Side-chain chemistry at the helical surface of a WXG100 protein

A helical surface that mixes nonpolar and charged side chains sets a binder two tasks at once: to cover the nonpolar groups closely, and to leave the charges beside them either hydrated or paired. Such a surface was presented by the target studied here, a WXG100 family type VII secretion target from Lentzea albidocapillata. Every structure and every effect on binding described below was a computational prediction, not a measurement.

Target sequence: MVSLGEVGQRLREVLLKAEQLINALRQAESLAKDACELLGPAGRGSRHEDDYSAVLRHWNDAHVGVGDLVTQAQQVSERIADI

Starting binder sequence: LAQIKRGKREAIRLLNEKIELLQEALDLLDRIDDDSPDVRRKYAKIEAALAEVKRLRRAARRAFDAQIRAARRALAAIRRDLRRRRGGGGGRRN

Structure prediction before any mutation:
Amino acid sequence: MVSLGEVGQRLREVLLKAEQLINALRQAESLAKDACELLGPAGRGSRHEDDYSAVLRHWNDAHVGVGDLVTQAQQVSERIADI
Amino acid sequence: LAQIKRGKREAIRLLNEKIELLQEALDLLDRIDDDSPDVRRKYAKIEAALAEVKRLRRAARRAFDAQIRAARRALAAIRRDLRRRRGGGGGRRN
Repeated sequence: MVSLGEVGQRLREVLLKAEQLINALRQAESLAKDACELLGPAGRGSRHEDDYSAVLRHWNDAHVGVGDLVTQAQQVSERIADI
Repeated sequence: LAQIKRGKREAIRLLNEKIELLQEALDLLDRIDDDSPDVRRKYAKIEAALAEVKRLRRAARRAFDAQIRAARRALAAIRRDLRRRRGGGGGRRN
């Protein structure tokens, strides 16, 4: 026999997985930030500074994109919790 | 680079598990055979959440793939710079 309690348990498991996902995305965001901080000093004063600046710009865009994904995952989690 | 690929695999795995759980919840509601307005409302909300998680999975793939491309470009630039330093500054004169 299937009950609404069993459906509720599946939804609670989804929320636990959502918390794990948000943590993983924040770790990825932190890694991208650390890479930006390492690449900036490494390229400064080099005659290849223009090459490093272009790469750093692409990294920063990717970092912003992951941050946006964290926001979206949090919004989806809130909607699931209202069910 | 390897850390980014590992992060992508973990994120996609978690999203796939969320999708499976939501699909199981829909299957369970279908089995209850209760046509009340409250059950129908829950069904619709779970369907909407499933669609949102699938959309999130696509966005996550795109974001990580962009990160991987940026990392490959960074490695290529660093490797070229290191070769020039080993080759006694083999670029243009300075």

The 94-residue minibinder began with its first helix lying along target V7, V14 and L21, and its second running from target I83 past W59 to H48. Each new design was made from, and compared with, the best so far, called the working design. Residues belong to the binder unless assigned to the target.

The substitution A70L, in the second helix, made predicted binding weaker. The alanine had rested against target H58 and W59, but the leucine variant could not be placed reliably on the target, leaving no contacts to explain the loss. The starting sequence was retained.

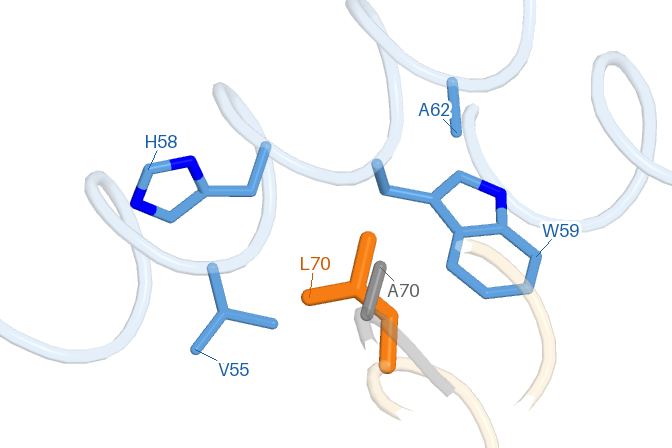
A70L is shown near target H58 and W59, with the old side chain gray, the new one orange and target residues blue. These views use one predicted model apiece and draw its polar contacts as dashes; some don't hold up in repeat predictions, and the text doesn't count them.

With I32L and R84N, the ranking was essentially unchanged. In the loop between the helices, leucine kept the isoleucine's contacts with target V2 and L4 but not S3. Near the binder's far end, asparagine preserved the hydrogen bond to target H48, and D81 came against target Y52. The main interactions thus survived, and neither substitution was adopted.

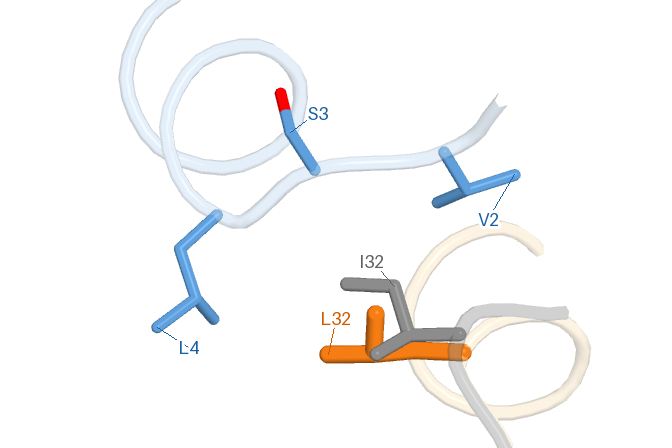
I32L is shown with target V2, S3 and L4.

The design combining L28E and Q67F ranked lower and was set aside. L28 had covered target V2, E6 and V7, while Q67 had met target A62. A carboxylate would seem ill suited to two valines and a glutamate, but no dependable model of the complex emerged, and the effect of either substitution remained uncertain.

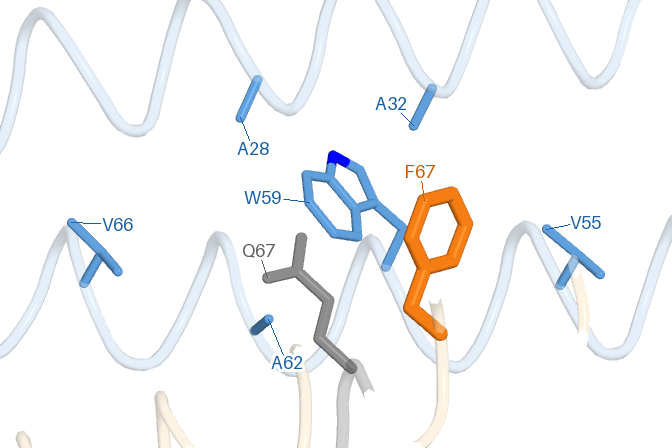
Q67F is shown with target A28, A32, W59, A62 and V66.

A11S and A74S together made predicted binding much stronger. Both alanines had only grazed the target. S11 remained at the fringe of target L21, A24 and L25, whereas S74 formed a hydrogen bond to target W59, whose contact with I4 disappeared. A small hydroxyl can partner the indole NH of tryptophan without crowding the ring, which made S74 the likelier contributor, although the pair was not separated. This became the working design.

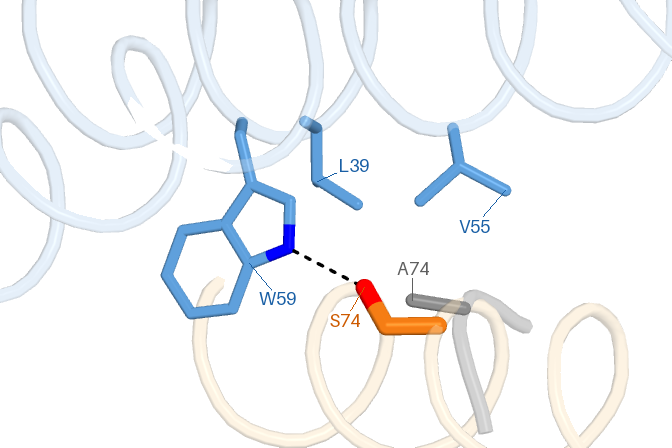
A74S is shown with target L39, V55 and W59.

Q67M, made alone, ranked higher and was carried forward. In the working design, the glutamine had touched target W59 and hydrogen-bonded to the backbone of target A28. Methionine gave up that bond and settled among target A28, A32, W59 and V66. Its flexible, nonpolar chain probably suited this hydrophobic patch better than an amide did.

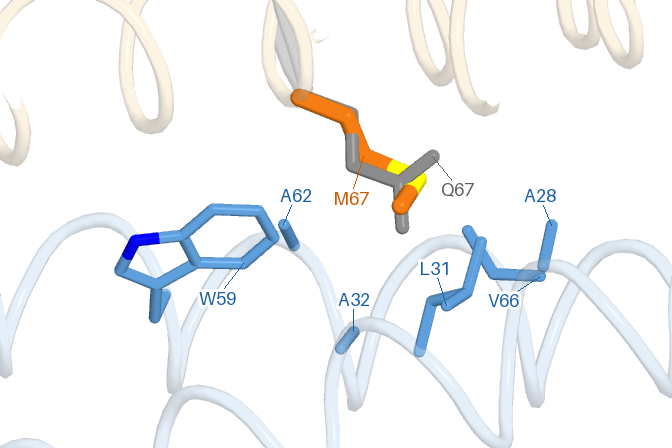
Q67M is shown with target A28, L31, A32, W59, A62 and V66.

The set S11A, L14F, L15I and E52R gave much weaker predicted binding and was discarded. Position 11 stayed peripheral, F14 still met target Q20 and L21, and I15 still met target L21. The clearest change was in the second helix, where E52 had lain against target V76 and formed a salt bridge with target R79. Arginine replaced that attraction with neighbouring positive charges, a plausible though unisolated cause.

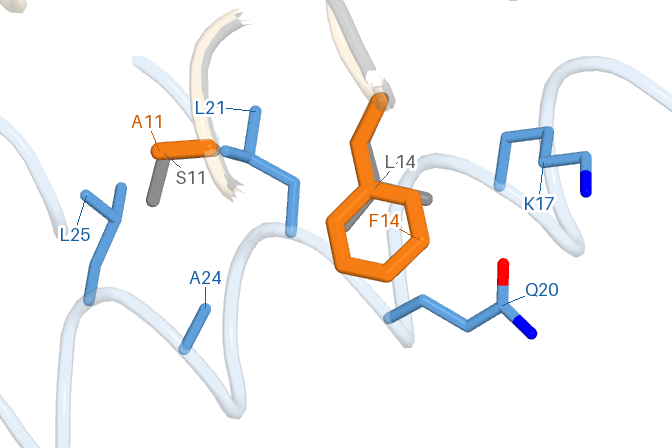
L14F and S11A are shown with target K17, Q20, L21, A24 and L25.

When K18M, A60V, A70L and A77I were introduced together, the design ranked higher, and all four were kept. M18 covered target V14, K17 and A18 as lysine had, but without a positive charge. V60 contacted target L25 where alanine had met L69, and I77 reached target D51, Y52 and V55, which alanine had scarcely approached. L70 lay against target H58 and W59. Some contacts of L56 and F64 were lost, but fuller nonpolar coverage may have outweighed them. Since A70L alone had ranked lower in the starting sequence, either its effect depended on the other substitutions or they compensated for it.

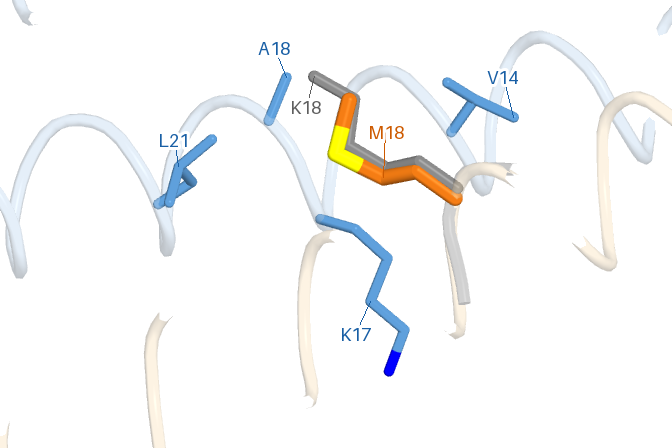
K18M is shown with target V14, K17, A18 and L21.

R84K made no appreciable difference to predicted binding. R84 by now sat near the positively charged target R47, and lysine preserved that pairing of like charges. Added contacts, from K84 to target H48 and from D81 to target Y52, brought no evident benefit, so arginine stayed.

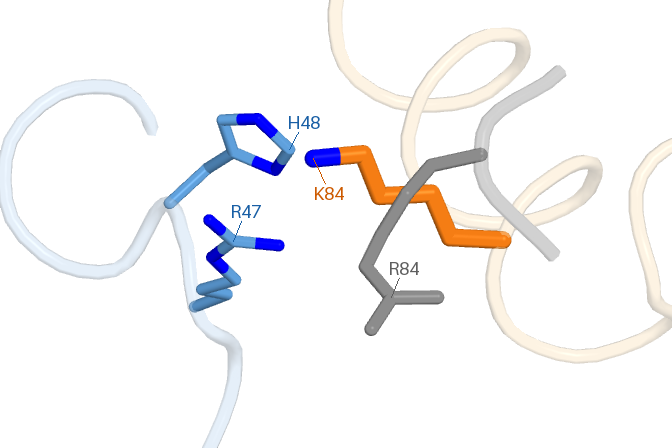
R84K is shown with target R47 and H48.

The design bearing S11W and R84W ranked far lower and was rejected. W11 pressed against target L21, A24 and A28 and hydrogen-bonded to the A24 backbone, while W84 lay against target R47. However, V60 lost target L25 and M67 lost target A32. A bulky ring in place of the small serine may have disturbed the neighbouring packing, so that new contacts came at the expense of established ones.

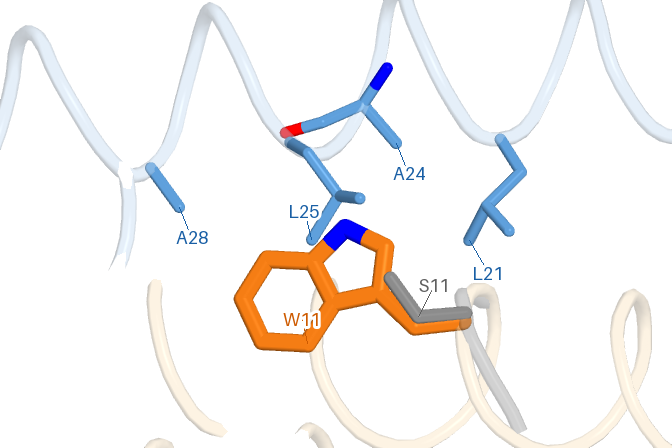
S11W is shown with target L21, A24, L25 and A28.

Predicted binding was weaker with L14M and D81A, which were not retained. Methionine kept the leucine's contacts with target Q20 and L21 but not K17. Alanine could reproduce neither the aspartate's hydrogen bond to target Y52 nor its contact with target H48, and R80 also parted from that histidine. Loss of this polar attachment offered one explanation, though M14 may have contributed.

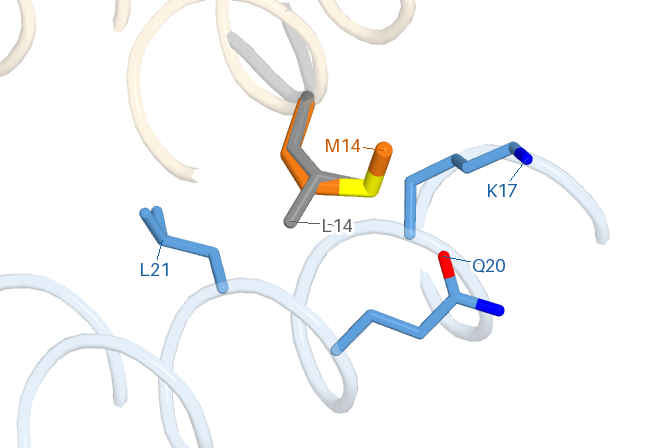
L14M is shown with target K17, Q20 and L21.

Restoring alanines through S11A, L70A, S74A and I77A made predicted binding much weaker. Position 11 remained marginal. A70 still touched target W59, with a backbone hydrogen bond, but no longer met target H58. A74 lacked the serine's hydrogen bond to target W59, and A77 withdrew from target D51 and V55, only brushing Y52. The result supported the value of the four residues as a group, and they stayed in the working design.

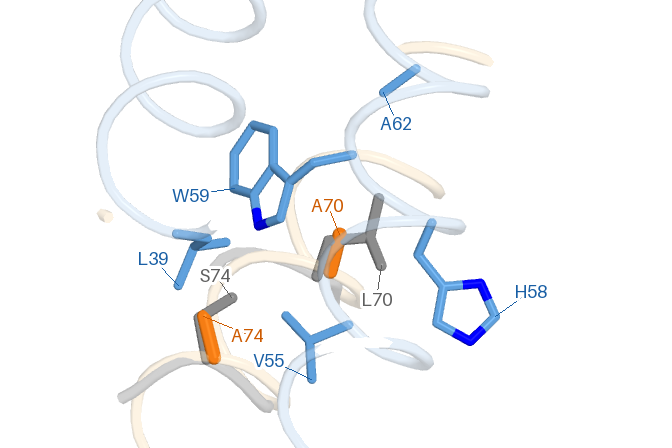
L70A and S74A are shown with target L39, V55, H58, W59 and A62.

R84V ranked level with the working design and was not taken up. Valine removed the positive charge near target R47 and made only slight contact with it. Together with the asparagine and lysine variants, this suggested that position 84 contributed little and that any repulsion there was mild, perhaps because water screened it.

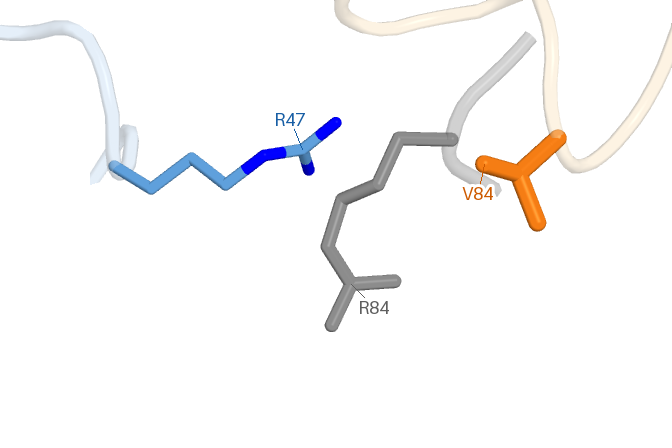
R84V is shown with target R47, the old binder being superimposed on the new pose.

The pair L56M and I77V also left predicted binding about where it was. M56 added target Q72 to the leucine's contact with A73, while the shorter V77 kept target D51 and Y52 but lost V55. Elsewhere, contacts were both gained and lost. These conservative changes appeared either to be tolerated or to offset each other, and the working design stood.

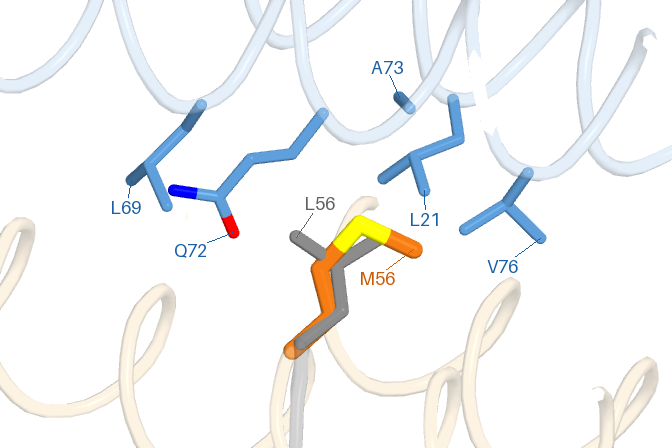
L56M is shown with target L21, L69, Q72, A73 and V76.

A49S with V60R ranked much lower and was dropped. Serine touched target I80 as alanine had, but arginine exchanged the valine's packing against target L25 for glancing contact with target L25 and L69. Both substitutions brought polar groups to nonpolar surfaces, and a charge beside the two leucines was plausibly the more costly.

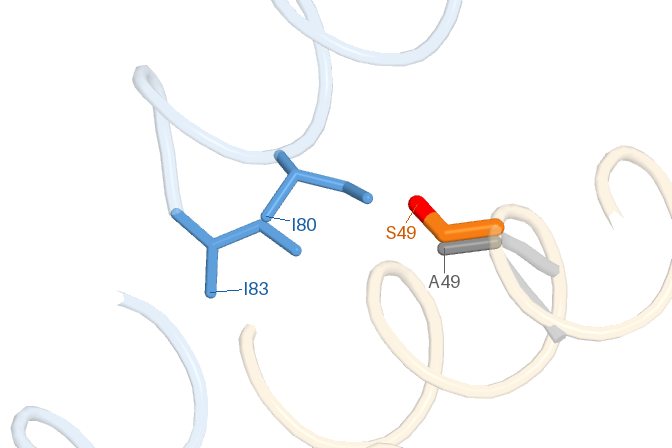
A49S is shown with target I80 and I83.

Combining L15V, L22D, V60R and R73Q likewise gave much weaker predicted binding, and none was kept. V15 still met target L21, but D22 largely lost the leucine's contact with target V14, Q73 drew back from target V55, and R60 only skimmed target L69. The second poor result with R60 strengthened the suspicion against it, although an aspartate facing a valine was also a poor chemical match.

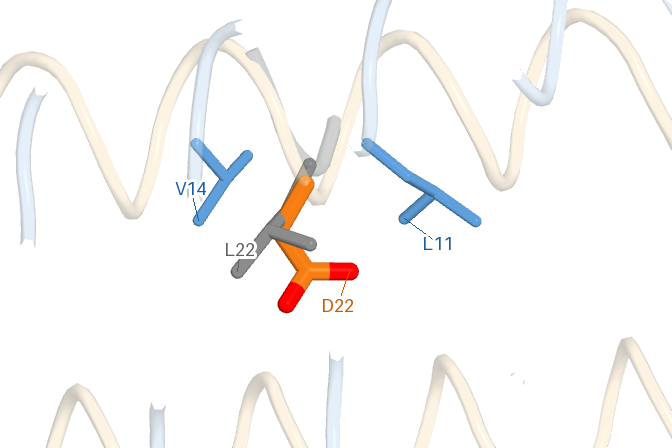
L22D is shown with target L11 and V14.

For A25W, I32L, I46L and V60A, the ranking fell sharply, and the set was abandoned. Where alanine had hardly reached target V7 and R10, W25 contacted both, along with target L11 and I83. Around it, L46 lost target L11, L28 lost target V7, and L32 no longer held target V2, S3 or L4. A60 also let go of target L25. Because I32L had been tolerated in an earlier pair, crowding by the tryptophan was a reasonable, unproven reading.

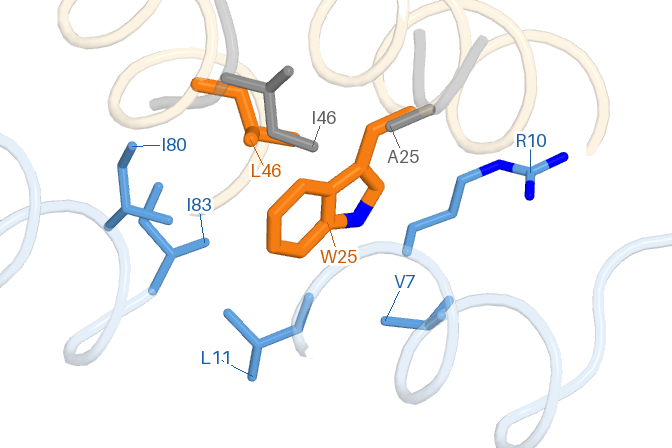
A25W and I46L are shown with target V7, R10, L11, I80 and I83.

L70R alone weakened predicted binding, so leucine was kept. Arginine maintained the contacts with target H58 and W59 and added a hydrogen bond to the H58 backbone, while M67 lost target A32. The new bond may not have repaid the cost of partly shielding a charged group from water.

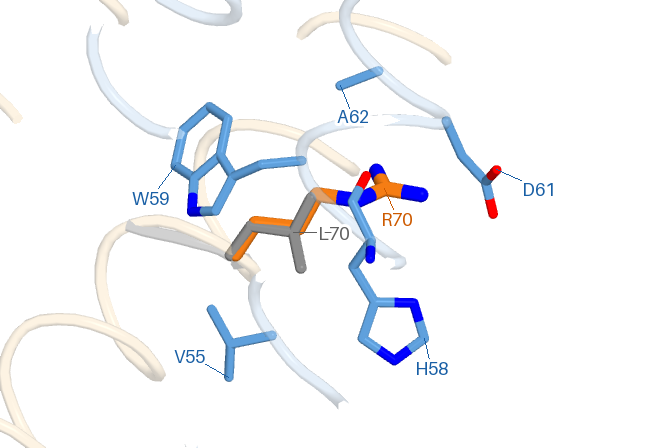
L70R is shown with target V55, H58, W59, D61 and A62.

The best design overall carried A11S, K18M, A60V, Q67M, A70L, S74 in place of A74, and A77I. It ranked far higher than the starting sequence, and its interface was predicted with confidence.

Final binder sequence: LAQIKRGKRESIRLLNEMIELLQEALDLLDRIDDDSPDVRRKYAKIEAALAEVKRLRRAVRRAFDAMIRLARRSLAIIRRDLRRRRGGGGGRRN

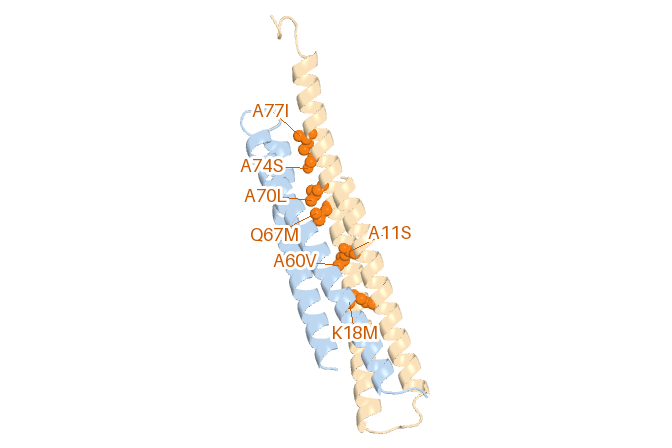
The whole final complex is shown, with the target pale blue, the binder pale orange and the side chains that differ from the start as orange spheres.

Taken together, the predictions favored a binder that surrounded target W59 with a flexible nonpolar side chain at 67 and a small hydrogen-bonding one at 74. Leucine at 70 was preferred to arginine, though it appeared in a higher-ranking design only alongside other substitutions. Moderate aliphatic side chains suited position 60 against target L25 and position 77 against target Y52, while M18, L22, L28 and I46 covered target V14, V7 and L11. Among the polar contacts, the models favored retaining E52 opposite target R79 and D81 beside target H48 and Y52. Of all these preferences, only those at 67 and 70 were tested by single substitutions.

Position 84 accepted several kinds of side chain. The predictions disfavored designs that put charge against nonpolar surface at 22, 28, 60 or 70, reversed the charge at 52, or introduced tryptophan at the small positions 11 and 25, where added contacts were accompanied by the loss of existing ones.